The target was a carrier domain-containing protein from Streptomyces.

Target sequence: MSSSAARGSGSDVDRIVTGHWRDTLQLDDDYEDYTFYELGGTSLTAAQLVLTLGRELGCRISVQAVADNPTLRQFRAHVLSIAAQAGA

Starting nanobody, numbered sequentially along the chain: QVQLQESGGGLVQAGGSLTLSCAVSGLTIDNYIIGWFRQAPGKEREFVAAIRWRIGQTYYTDSVKGRFTISRDNAKNTVFLQMNSLKPEDTAVYYCAAIPLFNLGNRYQASGYDYWGQGTQVTVSS

Every structure and binding effect described here was predicted by computation rather than measured.

The first mutant, Q57M, gave a large predicted loss against the starting design, which remained the template. In the nanobody's CDR2 loop, Gln57 had hydrogen-bonded to the backbone of target Gln26 and Asp28 and rested against Leu27 and Asp28. Methionine lacks the amide for those bonds, which may be why no reliable complex emerged.

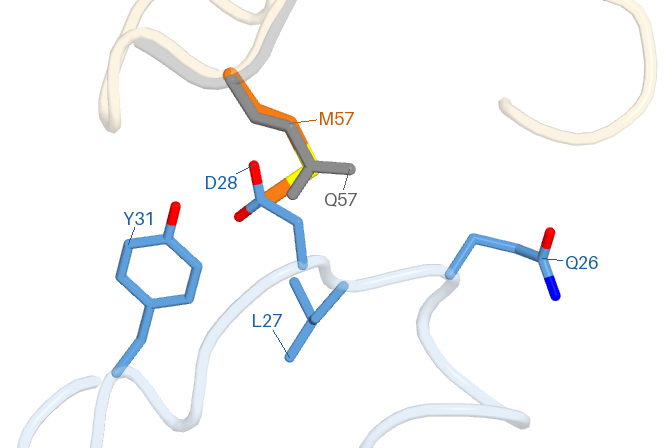
Q57M laid onto the template's pose, with the old side chain gray, the new one orange, and target Gln26, Leu27, Asp28 and Tyr31 blue. Dashes in these pictures mark polar contacts in a single prediction; the discussion ignores those that don't recur across predictions.

F102Y with G105N, both in CDR3, was predicted to bind better and became the template. Tyr102 only grazed target Gly40 and Thr42, as phenylalanine had, while Asn105 brushed target Gln26 where glycine had made no lasting contact. Nearby, binder Leu104 gained contact with target Gly40, and binder Arg107 with target Gln26, although CDR2 lost some backbone hydrogen bonds. CDR3 may have settled more snugly, but neither mutation could be credited alone.

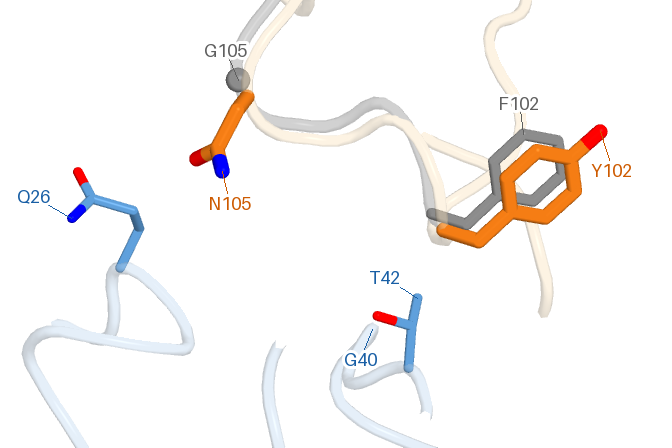
F102Y and G105N beside target Gln26, Gly40 and Thr42.

Pairing N31R with R54L left predicted binding about the same, and neither was kept. Position 31, in CDR1, made no stable contact either way. In CDR2, Leu54 lay against target Tyr34 and Glu38 just as arginine had, suggesting that this contact did not need a positive charge.

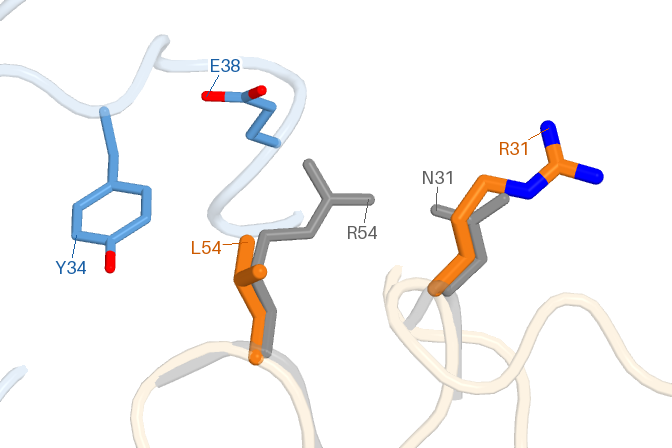
R54L and N31R with target Tyr34 and Glu38.

R52M plus L104V brought a predicted loss. Binder Arg52 had hydrogen-bonded to the backbone of target Leu25 and Leu39, whereas methionine merely skimmed Leu27 and Leu39. The shorter Val104 kept target Gly40 but lost Gln26. Either change could have been responsible, and new contacts elsewhere apparently did not compensate.

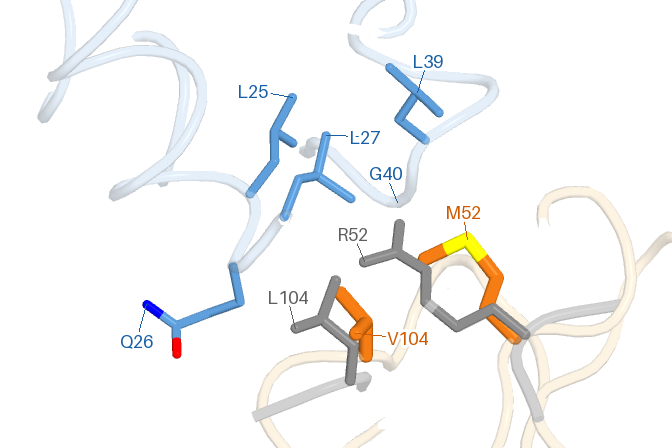
R52M and L104V near target Leu25, Gln26, Leu27, Leu39 and Gly40.

The mutant carrying I55F and L104Y was predicted to bind far worse. Binder Ile55 had nestled against target Tyr31, Tyr34 and Leu39, and binder Leu104 against target Gln26 and Gly40. An aromatic ring may have crowded either site, but the mutant could not be placed reliably enough to tell.

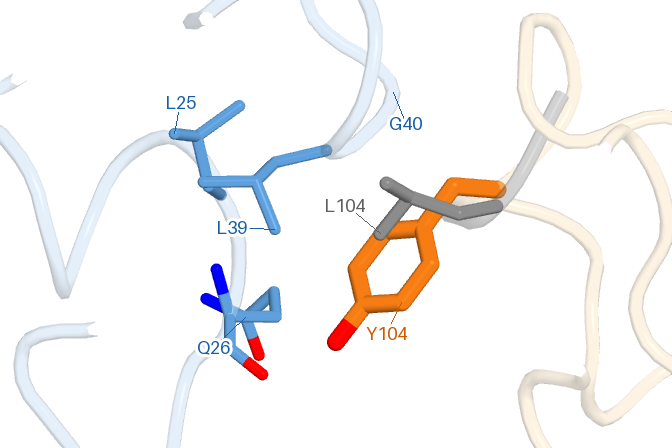
L104Y laid onto the template's pose beside target Leu25, Gln26, Leu39 and Gly40.

Combining I55M with L101P also produced a large predicted loss, with no dependable binding arrangement. Flexible methionine replaced the branched isoleucine at the target's tyrosine patch, while proline replaced a CDR3 leucine that had covered target Leu39 and Gly40. Poorer packing or a distorted loop were both plausible causes.

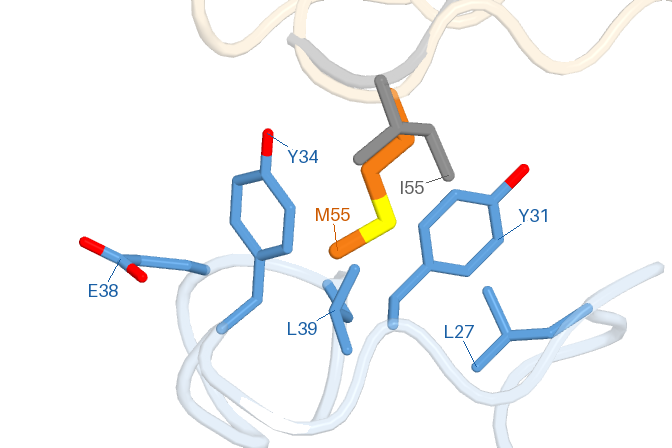
I55M laid onto the template's pose near target Tyr31, Tyr34 and Leu39.

With R52P and L101I, predicted binding fell sharply and the complex became uncertain. Proline could not reproduce the bonds from binder Arg52 to the target backbone and may have bent CDR2. Isoleucine changed the shape facing target Leu39 and Gly40, so the blame could not be assigned.

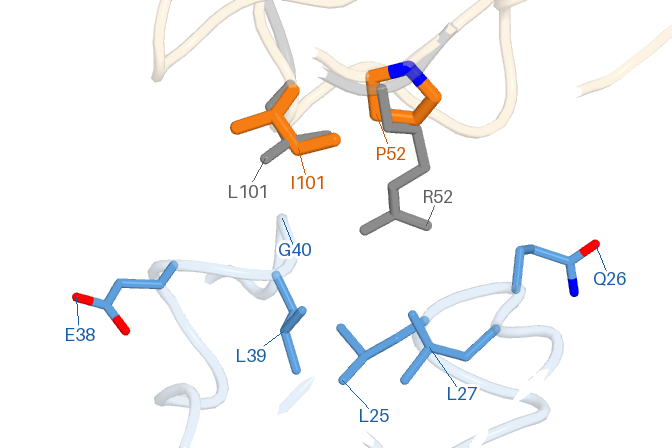
L101I and R52P laid onto the template's pose near target Leu25, Gln26, Leu39 and Gly40.

The triple mutant N31R, L101V and L104I was predicted to bind worse. Arg31 again found no partner, Val101 kept target Gly40 but lost Leu39, and Ile104 kept target Gln26 but lost Gly40. Binder Arg54 and Arg107 also lost their packing against target Glu38 and Gln26, respectively. Thinner packing overall may have explained the result.

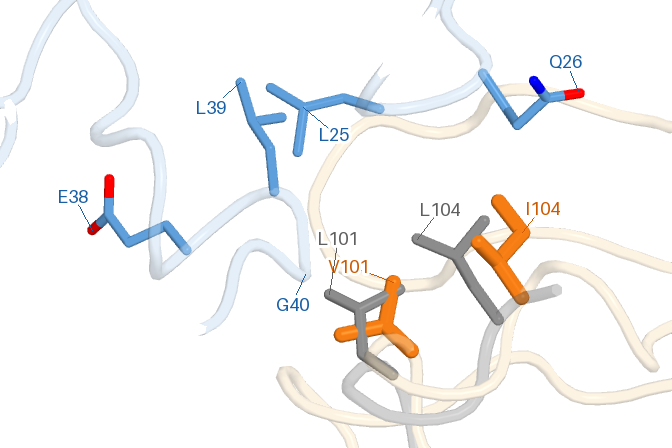
L101V and L104I beside target Leu25, Gln26, Leu39 and Gly40.

Q57L caused a large predicted loss and left no convincing complex. Like methionine, leucine offered a nonpolar surface where glutamine had bonded to the backbone of target Gln26 and Asp28, strengthening the case that those bonds mattered.

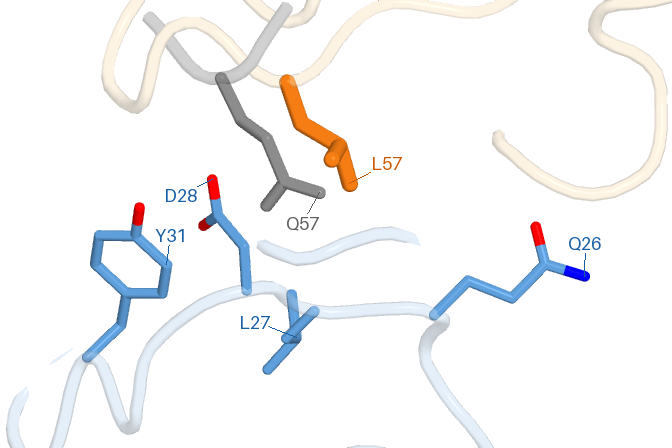
Q57L with target Gln26, Leu27, Asp28 and Tyr31.

S111E made essentially no difference to predicted binding and was not carried forward. Neither serine nor glutamate at this CDR3 position engaged the target. Binder Arg52 and Arg54 regained backbone bonds to target Gln26 and Glu38, respectively, without evident benefit.

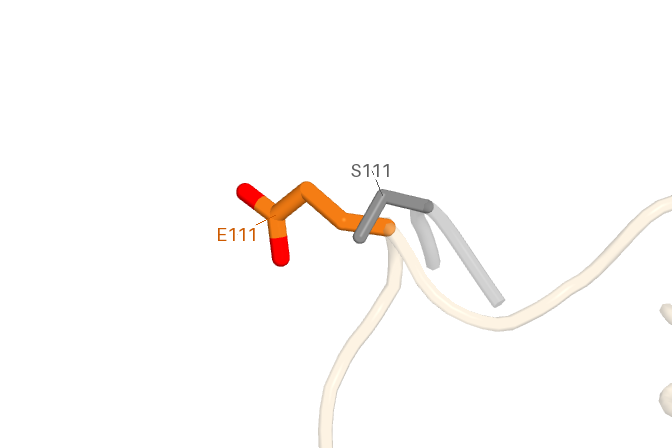
S111E, with no target residue close enough to draw.

On its own, L101V gave a predicted gain and became the template. The smaller valine held on to target Gly40 and gave up Leu39, so the contacts did not explain the improvement. The result did suggest that the earlier triple mutant had suffered from L104I or from the combination.

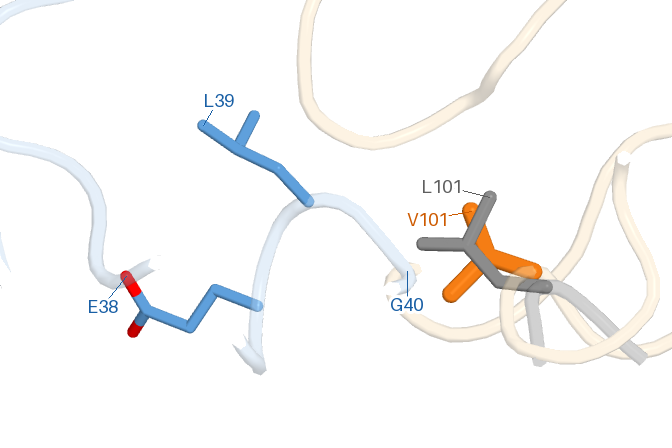
L101V next to target Glu38, Leu39 and Gly40.

Q57K was predicted to bind far worse, and its position on the target was unresolved. Lysine can donate hydrogen bonds, but unlike glutamine's amide its charged tip cannot accept them. Even beside the acidic target Asp28, positive charge seemed a poor substitute for a good match to the backbone.

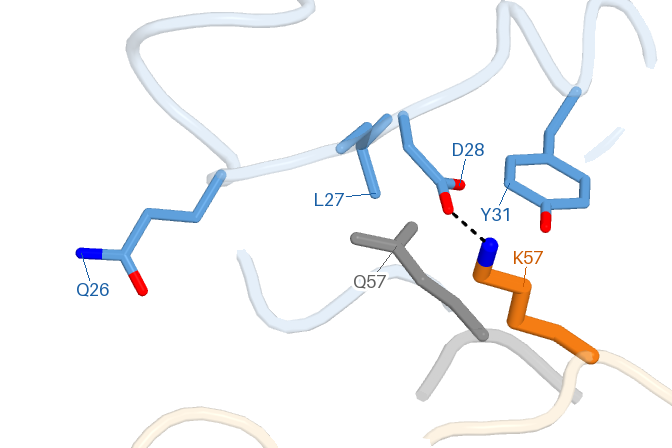
Q57K with target Gln26, Leu27, Asp28 and Tyr31.

Together, W53V, R54L and L104F yielded a predicted gain, and all three entered the template. Position 53 had no lasting contact before or after. Leu54 gave up arginine's salt bridge to target Glu38 but still leaned on Tyr34 and Glu38. Phe104 covered target Leu25, Gln26 and Gly40, as leucine had in the preceding template.

Around them, binder Tyr102 settled onto target Gly40 and binder Asn105 hydrogen-bonded to target Gln26, while binder Tyr59 and Arg107 lost contacts with that glutamine. A broad phenyl ring may have suited the exposed backbone around the target's glycine, though its contribution was not isolated.

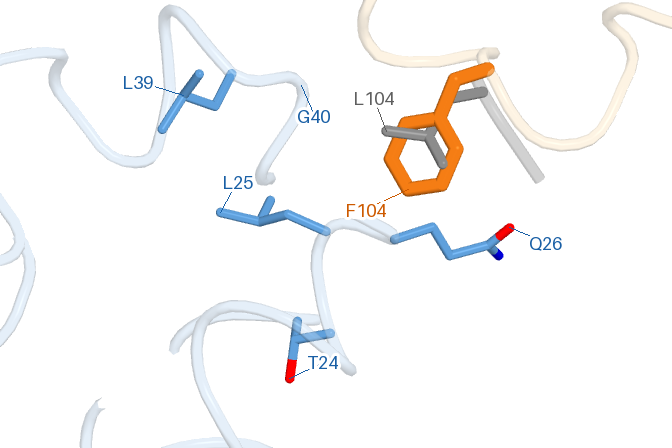
L104F among target Thr24, Leu25, Gln26, Leu39 and Gly40.

L54D, I55W and N105V led to a large predicted loss, with no trustworthy complex. Each had a possible cost. Asp54 put a negative charge where leucine had touched target Glu38, Trp55 brought much more bulk to the tyrosine patch, and Val105 could not keep asparagine's hydrogen bond to target Gln26.

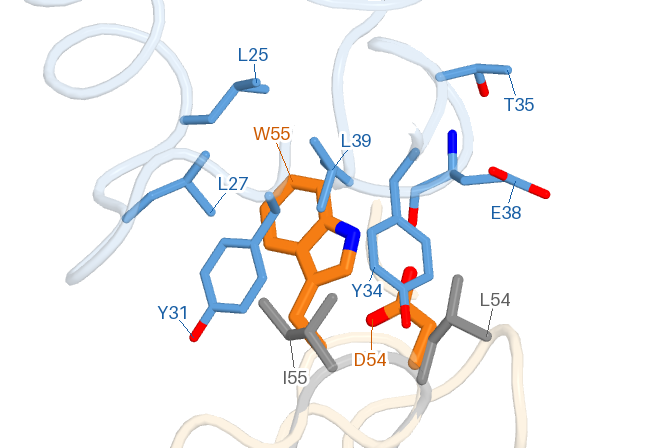
I55W and L54D laid onto the template's pose near target Tyr31, Tyr34, Glu38 and Leu39.

The mutant with V101A, F104V and N105G was predicted to bind much worse. Ala101 scarcely reached target Gly40, Val104 retained target Gln26 but lost Leu25 and Gly40, and Gly105 lost the hydrogen bond to target Gln26. Shrinking all three side chains probably left too little of CDR3 against the target.

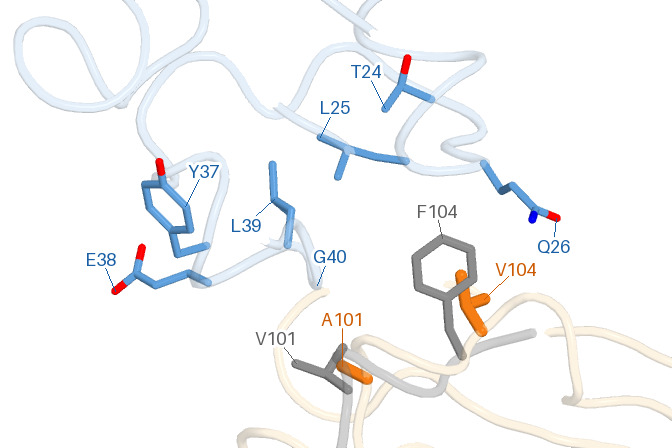
F104V and V101A near target Leu25, Gln26, Leu39 and Gly40.

I55T alone produced a large predicted loss. Threonine kept contact with target Tyr31 but lost Tyr34 and Leu39. Binder Arg52 and Gln57 also dropped backbone bonds to target Gln26 and Asp28, respectively. Threonine is branched like isoleucine but smaller and polar, so isoleucine's hydrophobic bulk may have both filled this patch and steadied the neighboring bonds.

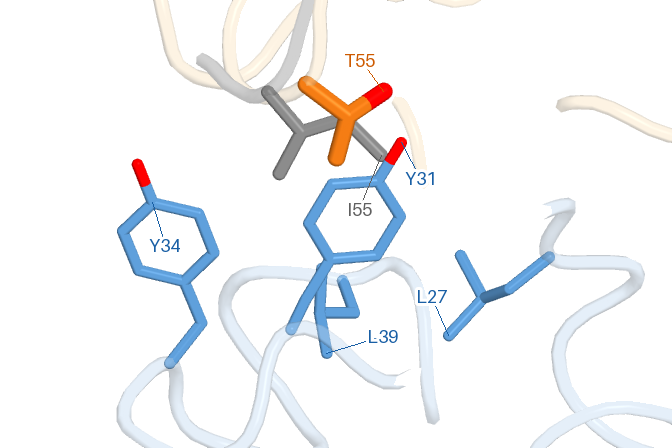
I55T with target Leu27, Tyr31, Tyr34 and Leu39.

Y59N with R107P was predicted to bind worse. Binder Tyr59 had lightly touched target Gln26, and binder Arg107 had hydrogen-bonded to it, but neither replacement held a contact. Binder Phe104 also lost target Leu25 and Gly40, and binder Asn105 lost its hydrogen bond, suggesting that proline may have reshaped CDR3.

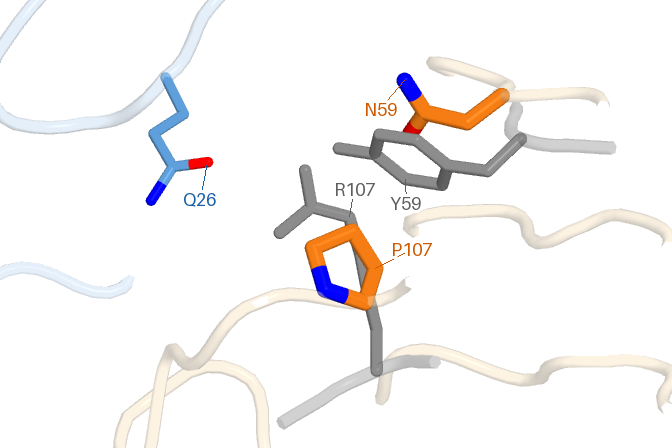
R107P and Y59N with target Gln26.

The best design was therefore the template carrying W53V, R54L, L101V, F102Y, L104F and G105N. It was predicted to bind far better than the starting nanobody, with a confidently modelled interface.

Final sequence: QVQLQESGGGLVQAGGSLTLSCAVSGLTIDNYIIGWFRQAPGKEREFVAAIRVLIGQTYYTDSVKGRFTISRDNAKNTVFLQMNSLKPEDTAVYYCAAIPVYNFNNRYQASGYDYWGQGTQVTVSS

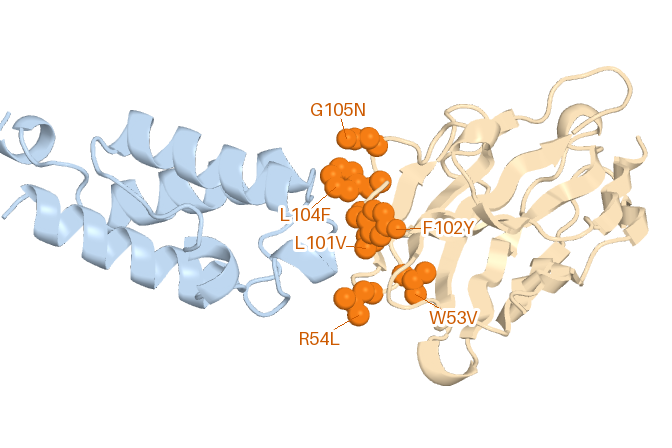
The final complex, with the target pale blue, the nanobody pale orange and the side chains that differ from the start as orange spheres.

Against this target, the predictions favored a CDR2 that combined backbone hydrogen bonds with hydrophobic packing. Binder Arg52 reached the backbone of target Leu25, Gln26 and Leu39, and the amide of binder Gln57 met that of target Gln26 and Asp28. Between them, a branched, nonpolar Ile55 fitted target Tyr31, Tyr34 and Leu39, while position 54 accepted leucine or arginine.

In CDR3, the predictions favored a compact Val101 and aromatic Tyr102 and Phe104 around target Gly40, with polar Asn105 and Arg107 bonding to target Gln26. Of those, only the valine was tested alone.

The clearest things to avoid were a nonpolar residue or lysine at binder position 57 and a small polar one at 55. With less certainty, because the mutations came in groups, the predictions also disfavored replacing Arg52, putting aromatic bulk at 55 or an acid at 54, using valine or isoleucine at 104, and introducing proline into either contact loop.